Predicted effects of substitutions in a 64-residue minibinder against bacterial 6-carboxy-5,6,7,8-tetrahydropterin synthase

The target was 6-carboxy-5,6,7,8-tetrahydropterin synthase from Bacteria, possibly one domain of it.

Target sequence: MFEVKVRDYLFIAHSLKDQYFGKAQNVHGVTYIIDLIISSDNINDKNVVIDIEKATNILKEVLSKYNYKNLDEIEEFKNILTTTEFMAKVIVDEFTNHLNKLENNIANIISIKAILNESHIASASYTKKF

Starting minibinder, the initial template: MTEEEKLRRAEDSAALAAFDGDFQKKLFSKGNPTSEEFKKAVEERRKELVEYYLENPEDLIFLN

Structure prediction before any mutation:
Amino acid sequence: MFEVKVRDYLFIAHSLKDQYFGKAQNVHGVTYIIDLIISSDNINDKNVVIDIEKATNILKEVLSKYNYKNLDEIEEFKNILTTTEFMAKVIVDEFTNHLNKLENNIANIISIKAILNESHIASASYTKKF
Amino acid sequence: MTEEEKLRRAEDSAALAAFDGDFQKKLFSKGNPTSEEFKKAVEERRKELVEYYLENPEDLIFLN
């Protein structure tokens, strides 16, 4: 199995408006260092899983919708607890949608995973298998 | 460690530390900043922290 990893940053503000989350119910800033991992059993005729520059640009495009924003103000997240797990799924699903529009090598991809690192000791992730 | 790797580690550390301490309190104490104000404040904070971590590599934050 071959893997390609690209990394980018996401800086957001949000609040988790449920008593379960205690102090996180107040607006606060969060950094995510995001690792986006694409896995395949095959490499193409250029010996790559995917062009790393293309993967990097797709990730940047996906993140640009949320970067430097208060997620509480994004209509599609209205009444949604924007947890790290939830945002991991959003990123994977949107990355997958962008990749499907290109129709490049999607049939050979086994999985797409996003890891959102909140600190050196805490992360959450989501993997979409095909 | 190469100069490129030192910079990359400093950038990761700066990103992870961006909202530590008084910075987050100051940023949100008077209500929510606009996206433009938020971006500017975070970018300035990251630049300061990158310089700090380049001068203080013993404080680097490593991901597992």

The structures and effects described here were computed, not measured; they are likely but unverified.

The first mutant combined three substitutions: E11Q and L16F in helix 1, and L63F in the C-terminal loop. Together they were predicted to be beneficial, and the mutant became the template. Leu16 had rested against the target's Ile33 and Ser119; Phe16 kept both and also reached Asn117, Glu118 and His120. At position 63, Phe held Ile33, exchanged Asn117 for Arg7 and added His120. Residue 11 touched the target's Tyr9 only lightly in either form. The broader aromatic side chains probably covered more of the target, but the three contributions cannot be separated.

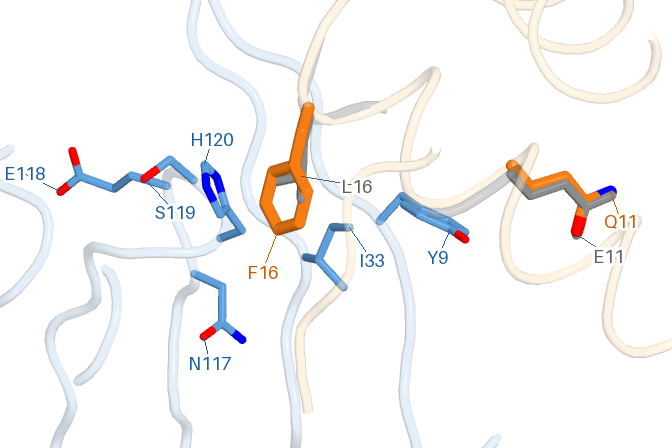
Close-up of L16F and E11Q, with the old side chains in gray, the new ones in orange and target residues Tyr9, Ile33, Asn117, Glu118, Ser119 and His120 in blue. Dashes in these pictures mark polar contacts in a single prediction; the text counts only contacts that most of the models share.

The next mutant carried one substitution, F62L, in the C-terminal loop. It was predicted to stabilize the complex and was carried forward as the template. Both Phe62 and Leu62 made only slight contact with the target's His120, so the direct contacts do not explain the gain. Changes appeared elsewhere: the binder's Phe19 now met Phe11 of the target, and the backbone of the binder's Asn64 formed a hydrogen bond to Arg7, while the binder's Asn32 moved off Val27.

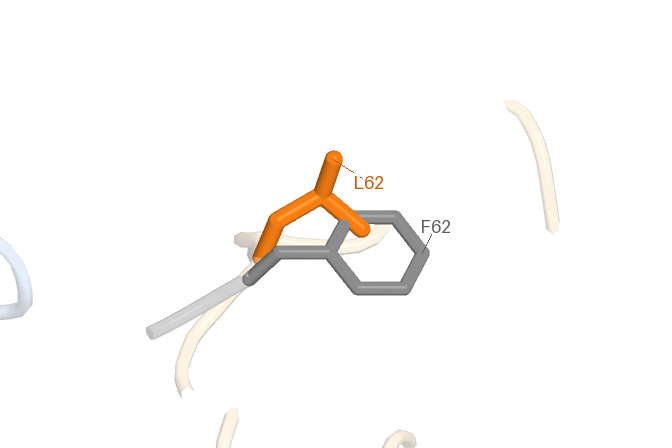
Close-up of F62L; no target residue is close enough to be drawn.

Q11I in helix 1 was then paired with F19I in the loop that follows it. This mutant was predicted to be strongly deleterious, and the template stayed as it was. Phe19 had lain against the target's Phe11, Gly29, Val30 and Thr31; Ile19 kept only Phe11. Ile11 lost the light touch on Tyr9, and the binder's Phe16 lost His120. The smaller, non-aromatic side chain at position 19 probably covered too little of the strand surface, although Q11I may have contributed.

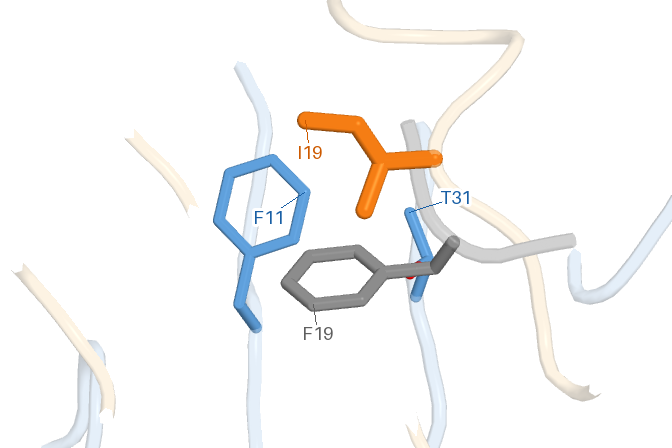
Close-up of F19I, with the old binder laid onto the new pose and target residues Phe11 and Thr31 drawn.

D12H, a single substitution in helix 1, was predicted to destabilize the complex and was not kept. In the template, Asp12 formed a salt bridge with the target's Arg7, a hydrogen bond to Tyr9 and a contact with Ile33. His12 retained the hydrogen bond and lay against Tyr9, but the salt bridge and the Ile33 contact were gone. Loss of a negative charge facing a positive one is the likely reason.

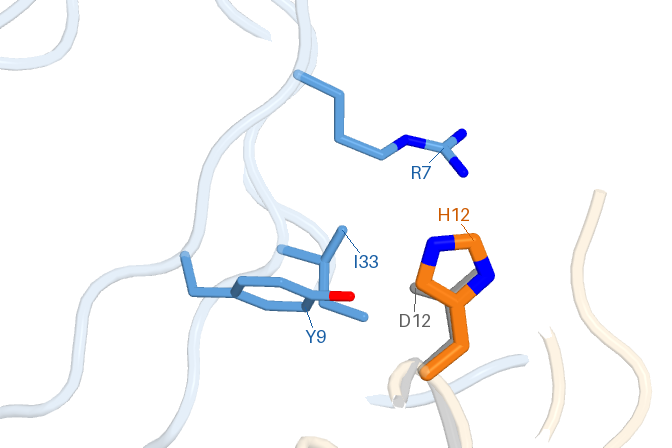
Close-up of D12H, with target residues Arg7, Tyr9 and Ile33 drawn.

The following mutant joined K30N, in the loop between helices 2 and 3, to R46L in helix 3. The pair was predicted to be beneficial and was adopted as the template. Residue 30 had no lasting contact with the target before or after. Arg46 had sat against the target's Phe11 and hydrogen-bonded to Tyr68; Leu46 gave up that bond but stayed on Phe11. An apolar side chain may suit this aromatic neighbor better than a charged one, though K30N was not tested apart from it.

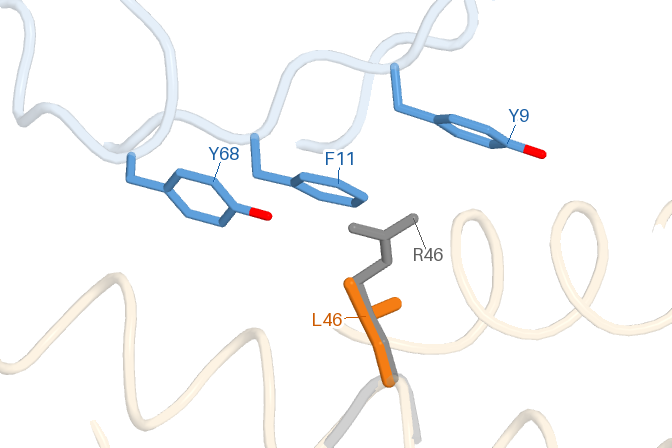
Close-up of R46L, with target residues Tyr9, Phe11 and Tyr68 drawn.

F16R, tested alone in helix 1, was predicted to be strongly deleterious, leaving the template unchanged. Phe16 had covered the target's Ile33, Asn117, Glu118, Ser119 and His120. Of these, Arg16 kept only Ile33, and it placed its positive charge near that of the target's Arg7. Asp12 and Ala15 of the binder also came away from Ile33. Lost aromatic surface together with charge repulsion would account for the size of the effect.

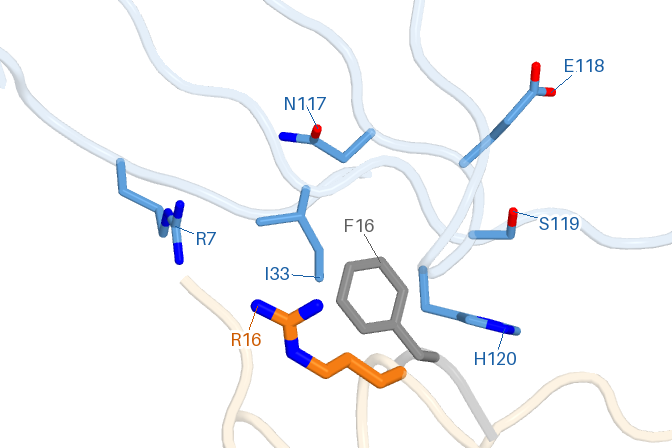
Close-up of F16R, with target residues Arg7, Ile33, Asn117, Glu118, Ser119 and His120 drawn.

F28S in helix 2 and L46F in helix 3 were introduced together. The double mutant was predicted to be deleterious and was set aside. Phe28 had filled a patch formed by the target's Ala13, Val27, His28 and Gly29, whereas Ser28 only grazed Val27. Residue 46 remained against Phe11 in either form. The binder's Asn32 gained Val27 and a hydrogen bond to Asn70, which evidently did not compensate. The small, polar Ser probably left the patch uncovered, but a cost from L46F cannot be excluded.

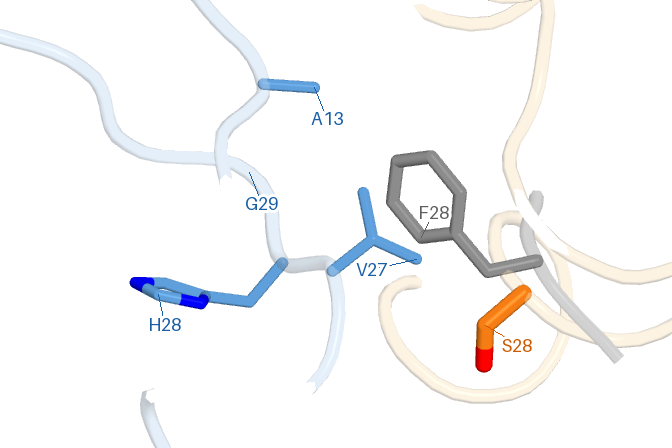
Close-up of F28S, with target residues Ala13, Val27, His28 and Gly29 drawn.

Another double mutant shortened two aromatic side chains, with F16S in helix 1 and F28A in helix 2. It was predicted to destabilize the complex strongly, and the template was retained. Ser16 had little more than a glancing contact with the target's Ile33, in place of the five residues Phe16 had covered. Ala28 likewise kept only a slight touch on Val27. Two large contact areas were lost at once, a plausible cause of the large effect, but their shares are unknown.

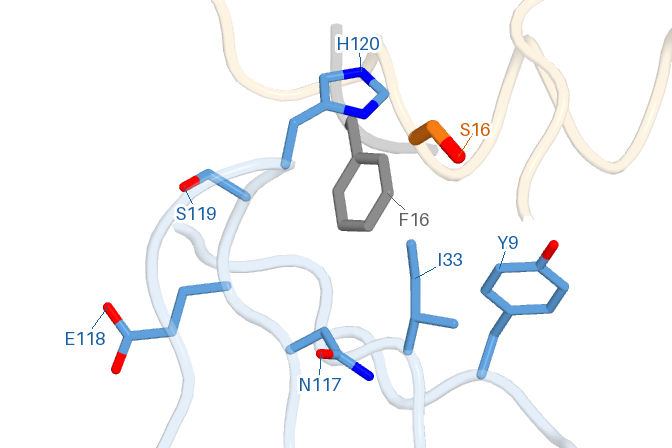
Close-up of F16S, with target residues Tyr9, Ile33, Asn117, Glu118, Ser119 and His120 drawn.

Three substitutions came next: F19W in the loop after helix 1, F38Y in helix 3 and L62S in the C-terminal loop. The combination was predicted to be strongly deleterious and was not carried forward. Trp19 kept the target's Gly29, Val30 and Thr31 and gained a hydrogen bond to Thr31, but lost Phe11. Tyr38 kept Ile12, Ala13 and Tyr68, added Phe11 and hydrogen-bonded to the backbone of Ile12. Ser62, like Leu62, scarcely met His120. These contacts do not explain so large a loss.

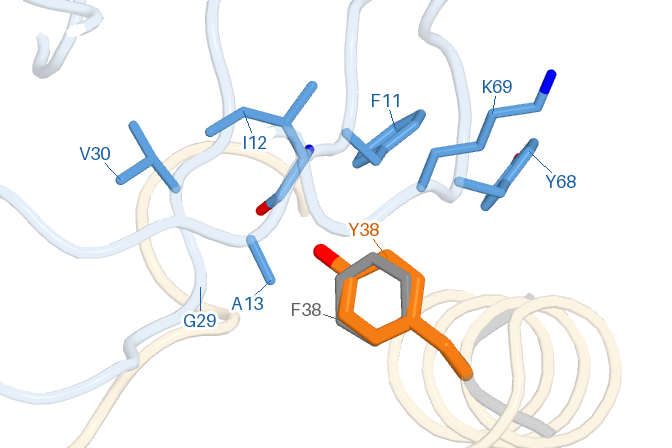
Close-up of F38Y, with target residues Phe11, Ile12, Ala13, Gly29, Val30, Tyr68 and Lys69 drawn.

F16W in helix 1 was combined with F63S in the C-terminal loop. This mutant was predicted to be deleterious, and the template did not change. Trp16 held the target's Ile33, Ser119 and His120 but lost Asn117 and Glu118. Ser63 kept only His120, where Phe63 had also covered Arg7, Ile33 and Asn117. The backbone hydrogen bond from the binder's Asn64 to Arg7 disappeared as well. The small side chain at position 63 offered less surface, a probable part of the loss.

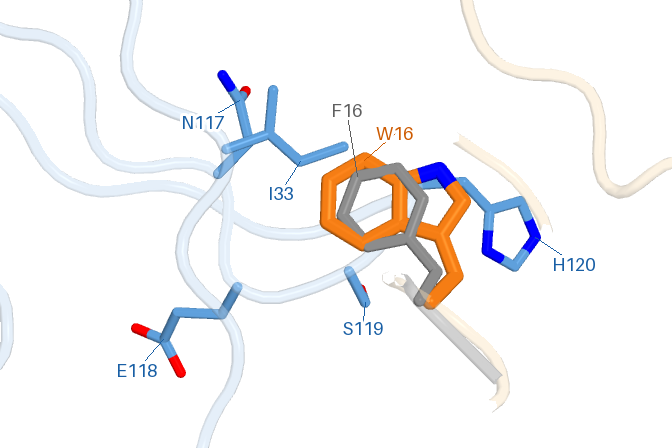
Close-up of F16W, with target residues Ile33, Asn117, Glu118, Ser119 and His120 drawn.

F38E was a single substitution in helix 3. It was predicted to be strongly deleterious and was discarded. Phe38 had been buried against the target's Ile12, Ala13 and Tyr68; Glu38 had no lasting contact with the target, and the binder adopted a different pose. A negative charge is poorly suited to this largely apolar patch, which probably explains the outcome.

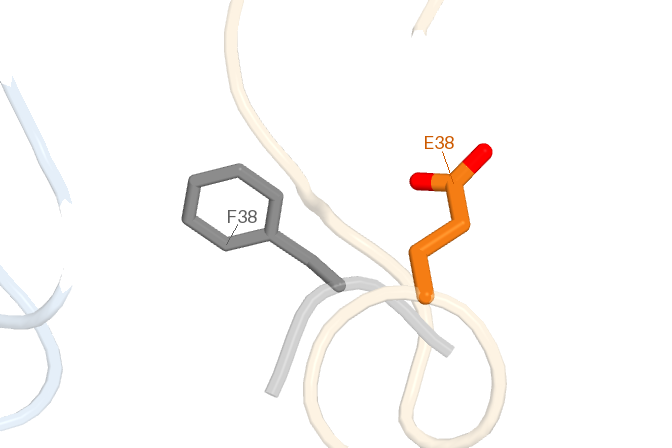
Close-up of F38E, with the old binder laid onto the new pose; no target residue is close enough to be drawn.

R8E and A15L in helix 1 were made together with F19K in the following loop. The triple mutant was predicted to destabilize the complex strongly, so the template stood. Arg8 had placed its charge near the like charge of the target's Arg7, but Glu8 formed no lasting contact in return. Leu15 still met Tyr9, Phe11 and Ile33, while the backbone hydrogen bond from residue 15 to Thr31 was lost. Lys19 abandoned the surface Phe19 had covered and hydrogen-bonded to the backbone of Glu118. The loss of aromatic surface at position 19 probably contributed, with the other shares unresolved.

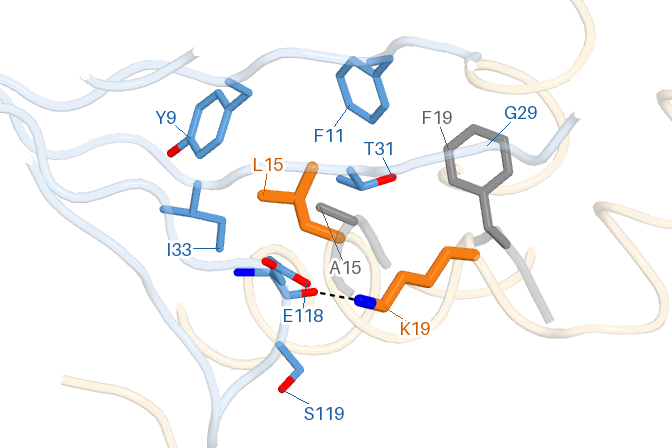
Close-up of A15L and F19K, with target residues Tyr9, Phe11, Gly29, Thr31, Ile33, Glu118 and Ser119 drawn.

A further double mutant paired R8A with F19A. It was predicted to be strongly deleterious, and neither substitution was kept. Ala8 removed the like charge near the target's Arg7 and only brushed Tyr9. Ala19 retained just a faint contact with Thr31, losing Phe11, Gly29 and Val30. The binder's Phe38 gained Phe11 and Lys69, but Ala15 lost its backbone hydrogen bond to Thr31. The small side chain at position 19 probably left a gap that relief of repulsion at position 8 did not offset.

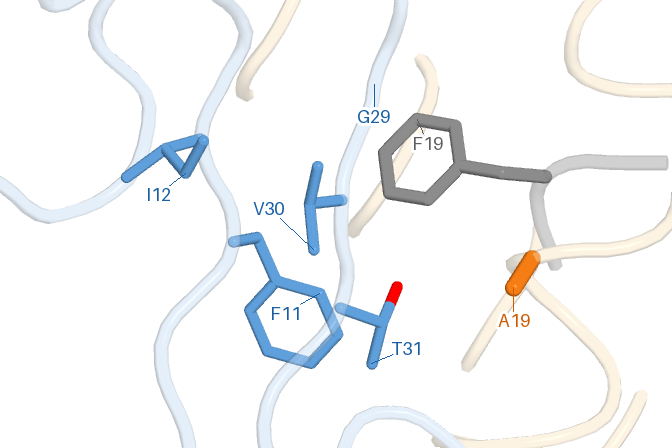
Close-up of F19A, with target residues Phe11, Ile12, Gly29, Val30 and Thr31 drawn.

A15G and F16W in helix 1 were tested with I61P in the C-terminal loop. Their combined effect was predicted to be strongly deleterious, and the template was unaltered. Gly15 kept the backbone hydrogen bond to the target's Thr31 but lost the side-chain contacts with Tyr9, Phe11 and Ile33. Trp16 kept all its predecessor's neighbors except Asn117. Pro61 no longer met His120, and the binder's Phe63 withdrew from Arg7, Ile33 and Asn117. Pro may have disturbed the loop, but the three effects cannot be divided.

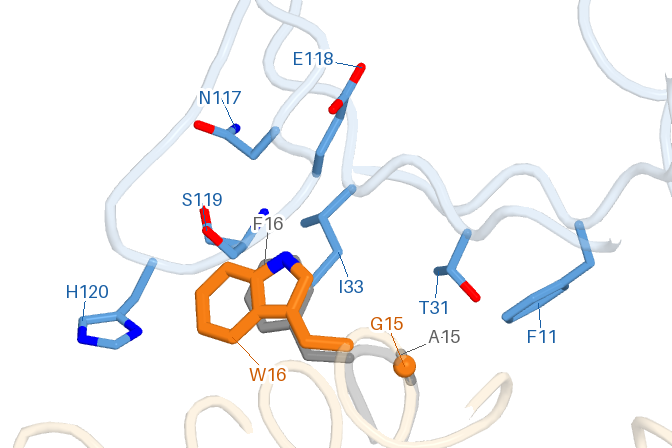
Close-up of F16W and A15G, with target residues Phe11, Thr31, Ile33, Asn117, Glu118, Ser119 and His120 drawn.

The next combination was D12V in helix 1, K39I in helix 3 and F63H in the C-terminal loop. It was predicted to be strongly deleterious and was rejected. Val12 lost the hydrogen bond to the target's Tyr9 and made only light contacts. Ile39 stayed against Tyr68, as Lys39 had. His63 kept His120 but lost Arg7, Ile33 and Asn117, and the backbone hydrogen bond from the binder's Asn64 to Arg7 vanished. Val cannot replace the polar bond of Asp12, one likely contributor among several.

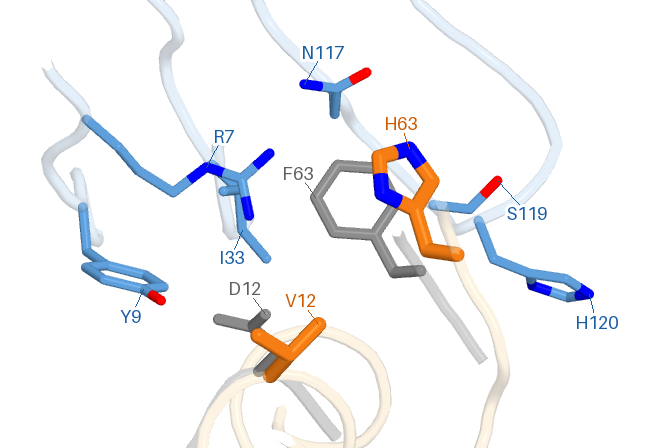
Close-up of F63H and D12V, with target residues Arg7, Tyr9, Ile33, Asn117, Ser119 and His120 drawn.

K39Y in helix 3 was joined with N64T near the C-terminus. The mutant was predicted to be deleterious, and the template was kept. Tyr39 remained against the target's Tyr68, and the backbone of Thr64 preserved the hydrogen bond to Arg7 that Asn64 had made. The contacts were essentially the same, so they do not explain the loss.

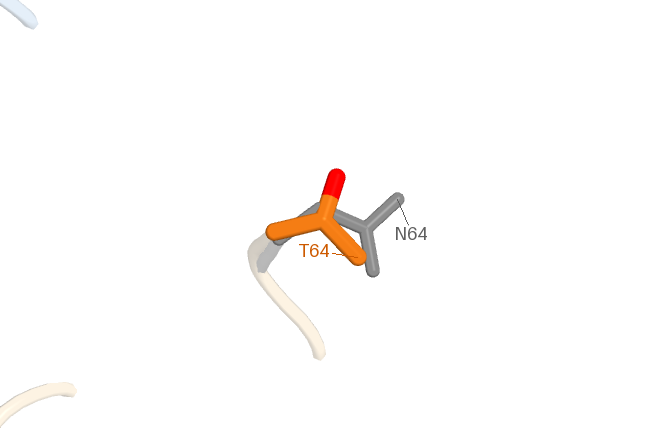
Close-up of N64T; no target residue is close enough to be drawn.

F28Y in helix 2, K39A in helix 3 and L62V in the C-terminal loop were then combined. This mutant was predicted to destabilize the complex and did not replace the template. Tyr28 kept the target's Val27 and His28 but lost Ala13 and Gly29. Ala39 still met Tyr68, and Val62, like Leu62, barely reached His120. The added polar hydroxyl of Tyr may fit the patch around residue 28 less well than Phe, although the other two substitutions could share the cost.

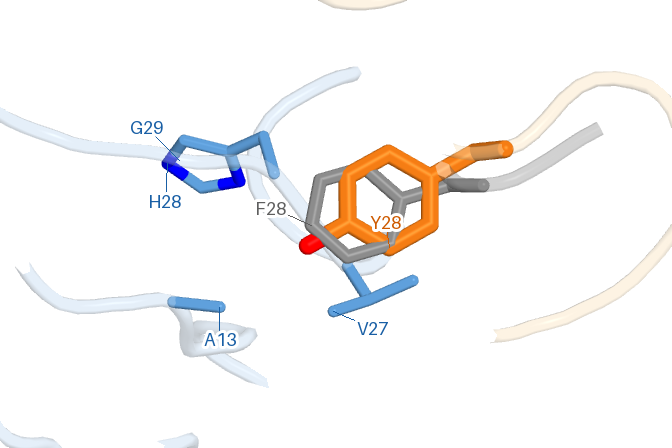
Close-up of F28Y, with target residues Ala13, Val27, His28 and Gly29 drawn.

The best design overall was therefore the template from the K30N and R46L mutant, which also carried E11Q, L16F, F62L and L63F. It was predicted to be much better than the starting minibinder.

Final minibinder sequence: MTEEEKLRRAQDSAAFAAFDGDFQKKLFSNGNPTSEEFKKAVEERLKELVEYYLENPEDLILFN

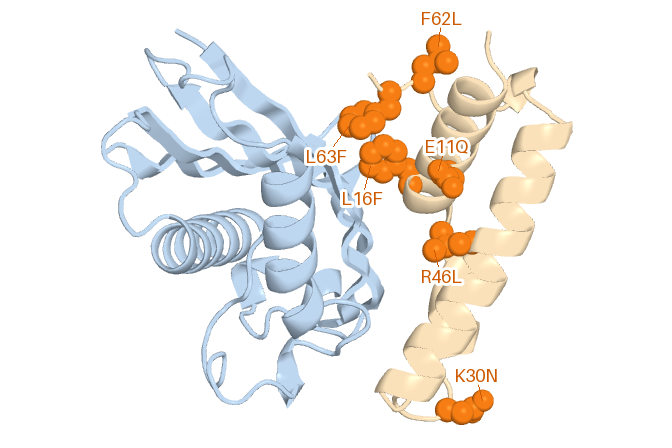
The whole final complex, with the target in pale blue, the binder in pale orange and the side chains that differ from the start as orange spheres.

Taken together, the predictions favor a binder that covers this target's strand surface with aromatic and apolar side chains and places a few polar groups precisely. Phe16 should be kept against Ile33 and the Asn117 to His120 stretch: Arg alone was strongly deleterious there, and mutants containing Ser or Trp also lost ground. Phe38 belongs on Ile12, Ala13 and Tyr68, where a negative charge should be avoided; Tyr remains unresolved. Phe is likewise favored at positions 19, 28 and 63, since every mutant that replaced one of them was worse, though always alongside other changes. At position 12, Asp is preferred for its polar contacts with Arg7 and Tyr9. Ala15 fits beside Tyr9, Phe11 and Ile33, and both the smaller Gly and the larger Leu appeared only in poor combinations. An apolar Leu at position 46 seems suited to Phe11, with less certainty because it arrived with K30N. Leu62 was favored over Phe by a direct comparison, for reasons the contacts do not show. Lys39 is best left alone, as no combination that changed it helped. Above all, the predictions advise against placing positive charge at position 16 near Arg7, negative charge at position 38, or small side chains where Phe covers the strands.